Side-chain substitutions in a minibinder against 3-dehydroquinate dehydratase

The target is a bacterial 3-dehydroquinate dehydratase, an enzyme of the shikimate pathway. Its site combines a strand available for backbone pairing, the neighboring loops, and helices bearing both nonpolar and charged side chains.

Target sequence: MVSSDLLLLNGPNLNLLGIREPHIYGNTSLKELEEELIQFAESRGCALHTFQSNHEGDLVERIHRSKDVKGIILNPGAFMSYSYSLRDAISSVSTPVVEVHISNIYSRESWRHKSVISDVVIGQISGFGKYSYMLGIEAIIYHTHSGAV

Starting binder, 73 residues: SNSDEELDAADSRRQPDLIEEYFDYMLENGIPAAQKKFFREPGVIVTKKGFTVERAYAAGRNAVDWAKAKAAQ

All structures and outcomes here are computed predictions, and none has been tested in the laboratory. Each mutant is made from the parent, the best design so far, and compared with it. Substitutions are always in the binder and are kept only when the mutant becomes the parent.

1. K48L replaces a strand lysine that hydrogen-bonds to the backbone of target S118, D119 and I122 and rests against the latter two. The result is a predicted gain, and the mutant becomes the parent. Leucine meets target I125, and in a shifted pose binder T47 and K49 pair with the backbone of target Q124 and I122. A nonpolar contact and the rearranged strand pairing probably outweigh the lost bonds.

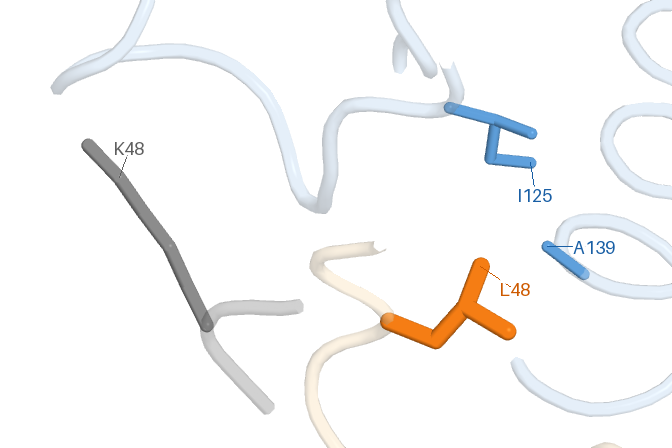
K48L near target I125 and A139, with the old binder laid onto the new pose, the old side chain gray, the new one orange and target residues blue. The close-ups each come from a single predicted structure, whose polar contacts are dashed; the text goes by what most predictions agree on, which may be fewer bonds.

2. A63F enlarges an alanine of helix 3 that touches target Y131 and M134. A large predicted loss follows. The ring also reaches target F40 and L135, but the binder moves, and its L48 leaves target I125 and its F23 leaves target F128. The ring seems too bulky to fit without disturbing other contacts.

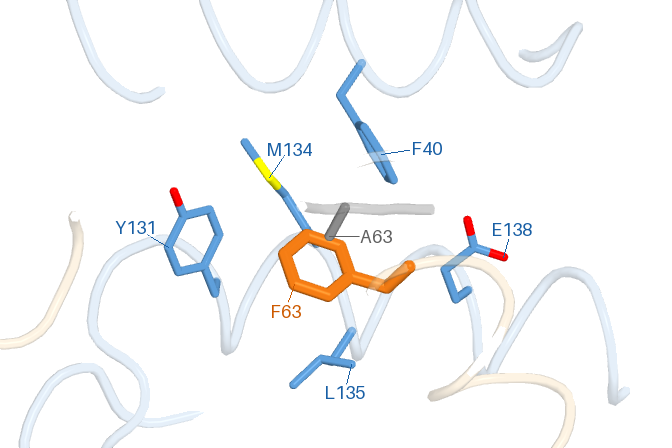
A63F among target F40, Y131, M134, L135 and E138.

3. V44A and A63G trim a loop valine lying against target N104 and the alanine beside target Y131 and M134. The mutant is expected to be a much weaker binder. It cannot be placed reliably on the target. Lost packing or a helix loosened by glycine could be responsible, but the substitutions are not tested separately.

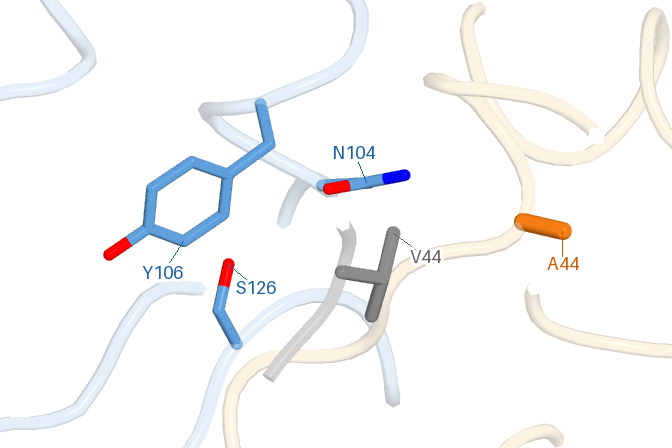
V44A, overlaid on the parent's pose, near target N104, Y106 and S126.

4. N62K replaces an asparagine hydrogen-bonded to target E138, while A63F again enlarges the alanine at target Y131 and M134. The pair is inferior by the score. Lysine lies near the like charge of target R44, and phenylalanine adds target L135. The loss is smaller than with A63F alone, so the two do not act as simple added penalties.

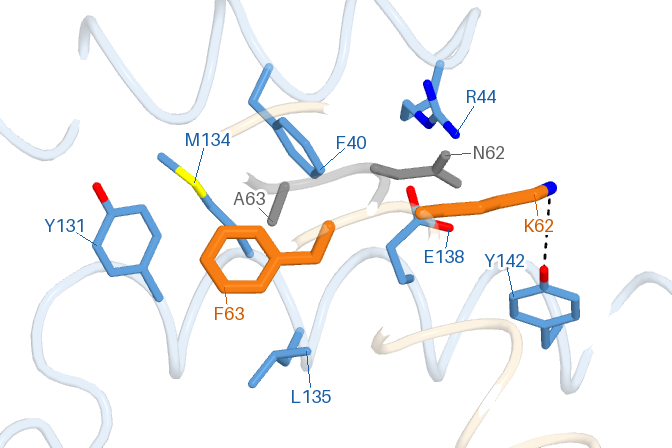
N62K and A63F with target R44, Y131, M134, L135 and E138.

5. D8S and F23D alter helix 1, where the aspartate grazes target N104 and the phenylalanine lies against target F128 and L135. The predicted loss is large, and no dependable pose emerges. Placing a carboxylate on a nonpolar patch is the likelier cause, although D8S may contribute.

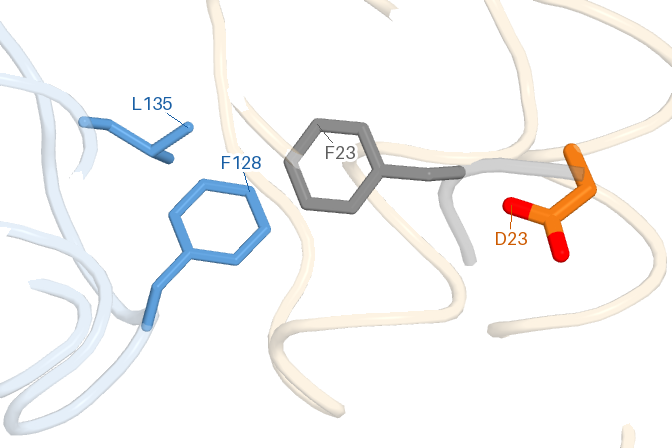
F23D, overlaid on the parent's pose, beside target F128 and L135.

6. A59H puts a ring in place of a helix 3 methyl group that contacts target E138. This mutant is far inferior by the score, and its position on the target is uncertain. The helices probably approach too closely here to admit histidine.

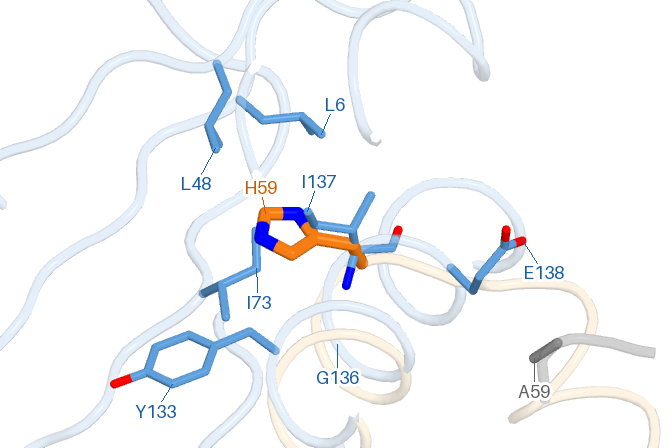
A59H, overlaid on the parent's pose, near target Y133, G136, I137 and E138.

7. V64D changes a helix 3 valine that only brushes target Y131. A much weaker binder is expected, with no trustworthy model of the complex. So slight a contact explains little, but aspartate is a poor helix former and may unsettle the binder's own packing.

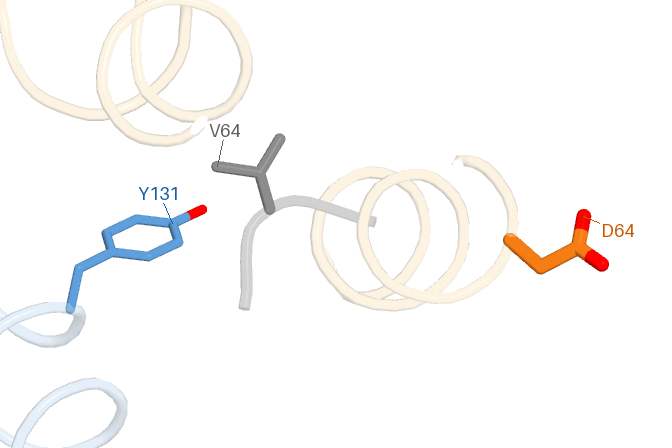
V64D, overlaid on the parent's pose, beside target Y131.

8. F51M replaces a loop phenylalanine seated on target A139 and Y142. The outcome is a predicted loss. Methionine keeps both partners, although the pose shifts and binder F23 leaves target F128. A flat, rigid ring may cover this surface better than a flexible chain.

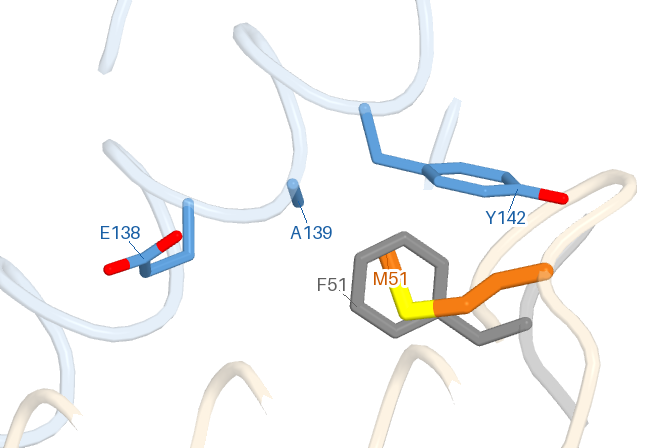
F51M with target E138, A139 and Y142.

9. Y22L exchanges a helix 1 tyrosine that leans on target F128. By the score, the mutant is inferior. Leucine still reaches that ring in an altered pose, which suggests that the shape or aromatic character of the contact matters.

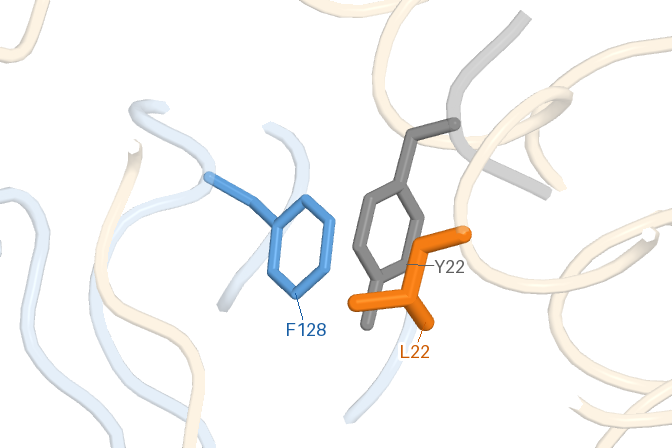
Y22L beside target F128.

10. Y22F removes the hydroxyl from the same tyrosine at target F128, and T47V removes one from a threonine whose backbone pairs with target Q124. Together they give a predicted loss. Both contacts survive, but the pose changes and binder A63 parts from target Y131. Either hydroxyl might matter, and the contacts do not say which.

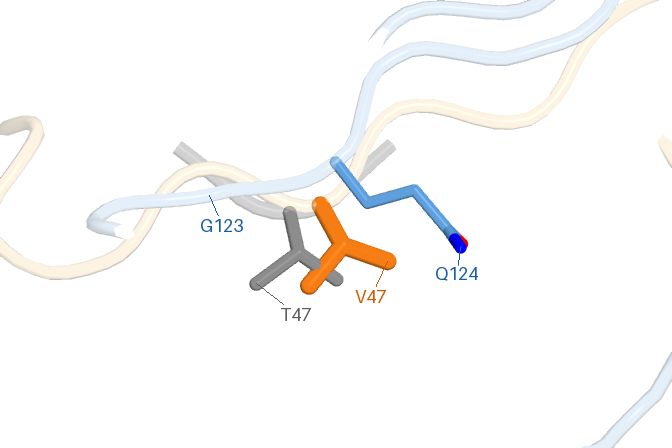
T47V alongside target G123 and Q124.

11. T47V, opposite target Q124, is now combined with N62K, at the asparagine bonded to target E138. The mutant is expected to be a weaker binder. Strand pairing persists, but lysine loses the hydrogen bond and lies against target R44 as well as E138. Charge repulsion is a plausible cost, though T47V also appears in the preceding loss.

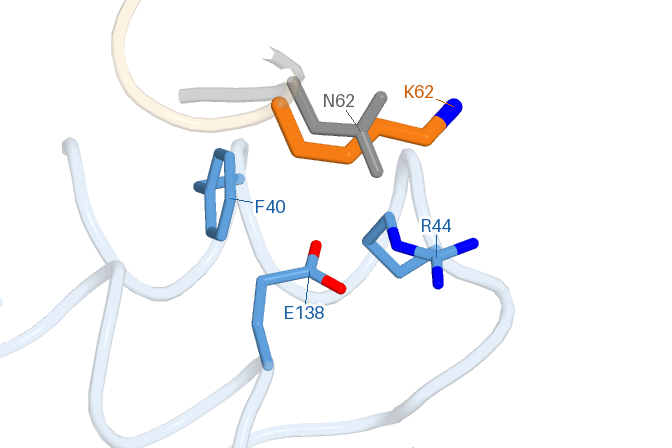
N62K near target F40, R44 and E138.

12. V46Q replaces a strand valine in contact with target F128. It proves inferior by the score. Glutamine hydrogen-bonds to target Y106, and its backbone takes over the pairing with target Q124 from binder T47. The new polar bond apparently fails to repay the lost nonpolar contact and altered pairing.

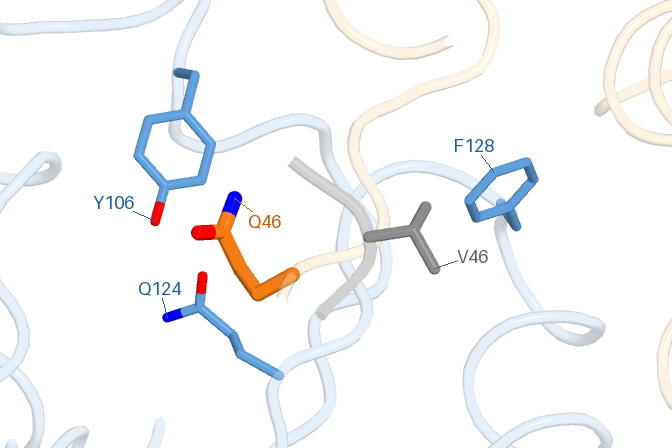
V46Q with target Y106, Q124 and F128.

13. R14M removes the charge from a helix 1 residue in marginal contact with target Y131. The score is essentially unchanged, and the parent stays. Methionine settles on target G127 and F128, and binder E6 forms a salt bridge with target R108. These additions may be offset by the packing that binder F23 and A63 lose as the pose moves.

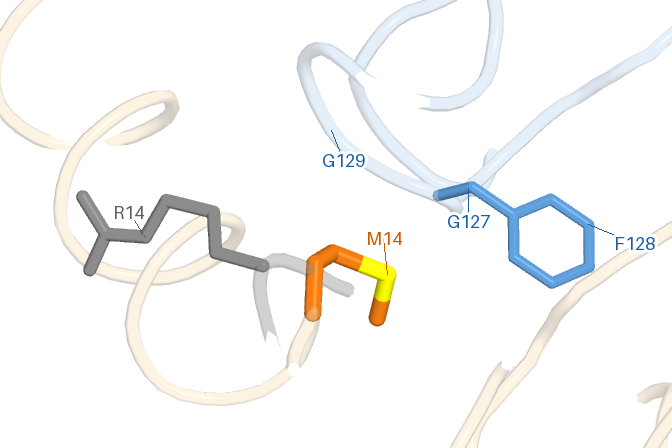
R14M near target G127, F128 and G129, with the old binder laid onto the new pose.

14. G50S alters a loop glycine with no lasting target contact, and A59G removes the methyl group facing target E138. A large predicted loss results, without a reliable pose. The loop may need glycine's backbone freedom, or the helix may need alanine's stability and packing.

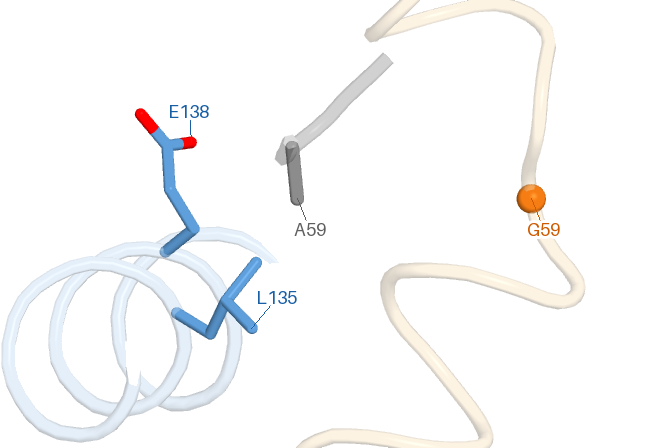
A59G, overlaid on the parent's pose, near target L135 and E138.

15. L48F and A63V enlarge the leucine on target I125 and the alanine on target Y131 and M134. The mutant is expected to be a stronger binder, and both substitutions pass into the parent. Phenylalanine extends to target A139 and valine to target F40 and L135, while binder W66 gains a hydrogen bond to target E36 in the adjusted pose. Modest growth probably fills spare room, but neither substitution can be credited alone.

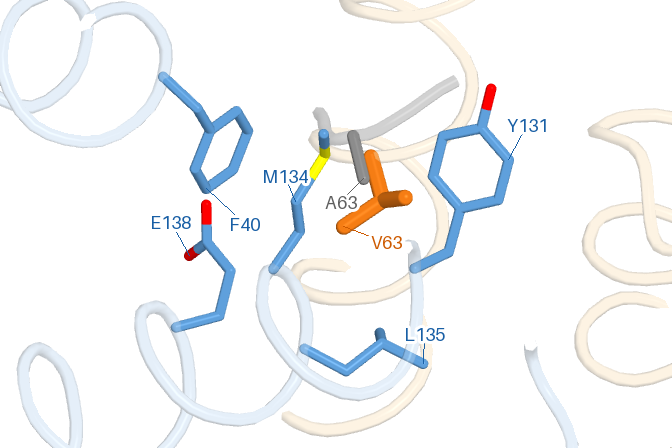
A63V among target F40, Y131, M134, L135 and E138.

16. I19V shortens a helix 1 isoleucine that touches target F128 and Y131. Superior by the score, this mutant becomes the parent. Valine has the same partners, so the contacts do not explain the gain.

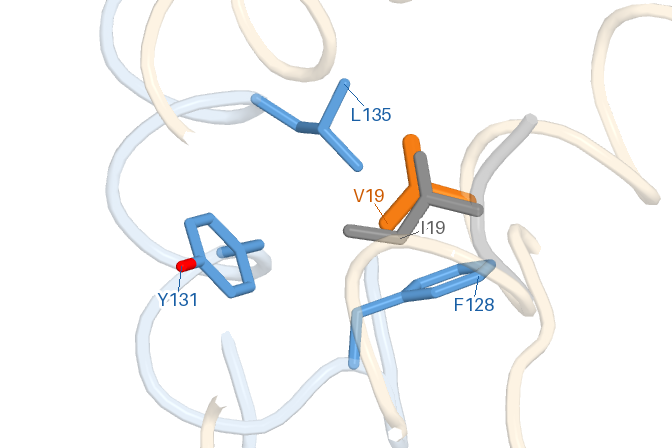
I19V with target F128, Y131 and L135.

17. A58W introduces tryptophan at a helix 3 alanine that just reaches target Y142. A far weaker binder is expected, and its placement is unresolved. The indole probably finds too little room between the two proteins.

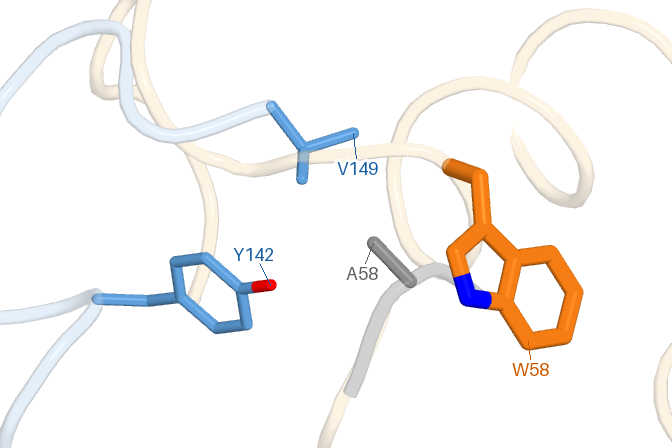
A58W, overlaid on the parent's pose, near target Y142 and V149.

18. K49E reverses the charge of a lysine lying along target I122, and W66R replaces a tryptophan spanning target E36, Q39, F40, S43 and M134. The mutant is far inferior by the score. Glutamate keeps only the backbone bond to target I122, and arginine touches only target F40. Losing the broad indole surface is a likely cause, though a negative charge at binder position 49 may add to it.

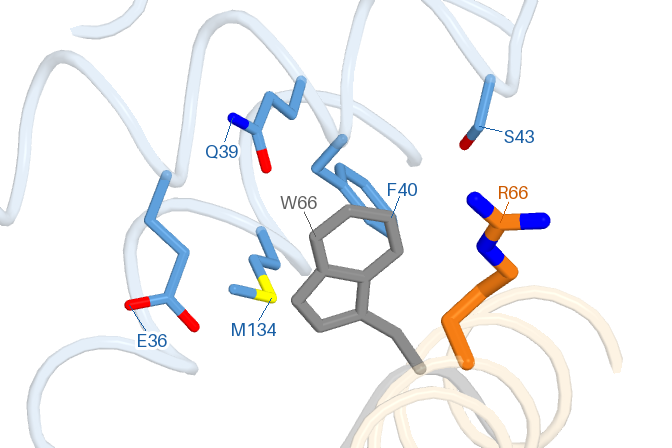
W66R with target E36, Q39, F40, S43 and M134.

19. N2L replaces an asparagine that hydrogen-bonds to target R108 and R112, and P42H replaces a helix 2 proline that skims target N104 and G127. The pair brings a predicted gain and is kept. Leucine has no persistent target contact, while histidine makes a backbone hydrogen bond to target N104. That bond may help, but the share of each substitution is unknown.

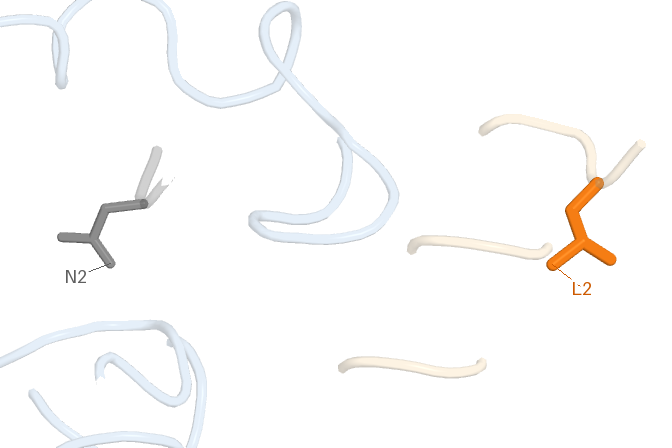
N2L, with the old binder laid onto the new pose and no target residue near enough to draw.

The best design of the series is mutant 19, which carries N2L, I19V, P42H, K48F and A63V relative to the start. Its interface is modelled with confidence, and it is expected to be a much stronger binder than the starting design.

Final sequence: SLSDEELDAADSRRQPDLVEEYFDYMLENGIPAAQKKFFREHGVIVTFKGFTVERAYAAGRNVVDWAKAKAAQ

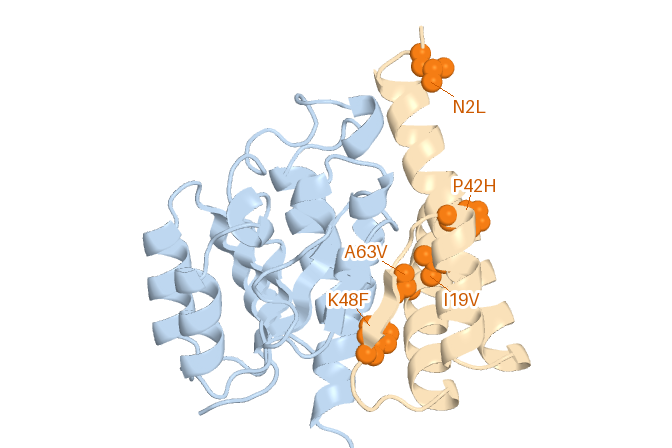
The final complex, with the target pale blue, the binder pale orange and the side chains that differ from the start as orange spheres.

The predictions favor a binder that pairs with the target's strand and covers the nonpolar surface beside it. The backbones of binder I45, T47 and K49 bond to target S126, Q124 and I122, and a large hydrophobic side chain at binder position 48 suits target I125. Target F128 and L135 call for nonpolar or aromatic partners, supplied by binder V19, Y22, F23 and V46. Rings are preferred at binder positions 22 and 51, the latter against target A139 and Y142, and probably at 66, where tryptophan lies across target F40 and its neighbors.

Along binder helix 3, the predictions favor a close fit: alanine at 58 and 59, an asparagine at 62 that bonds to target E138, and valine at 63, at least in the company of binder F48. They disfavor rings at binder positions 58, 59 and 63, glutamine at 46 and aspartate at 64. On the less certain evidence of paired substitutions, they also argue against glycine in this helix and against charged replacements for binder F23 and W66.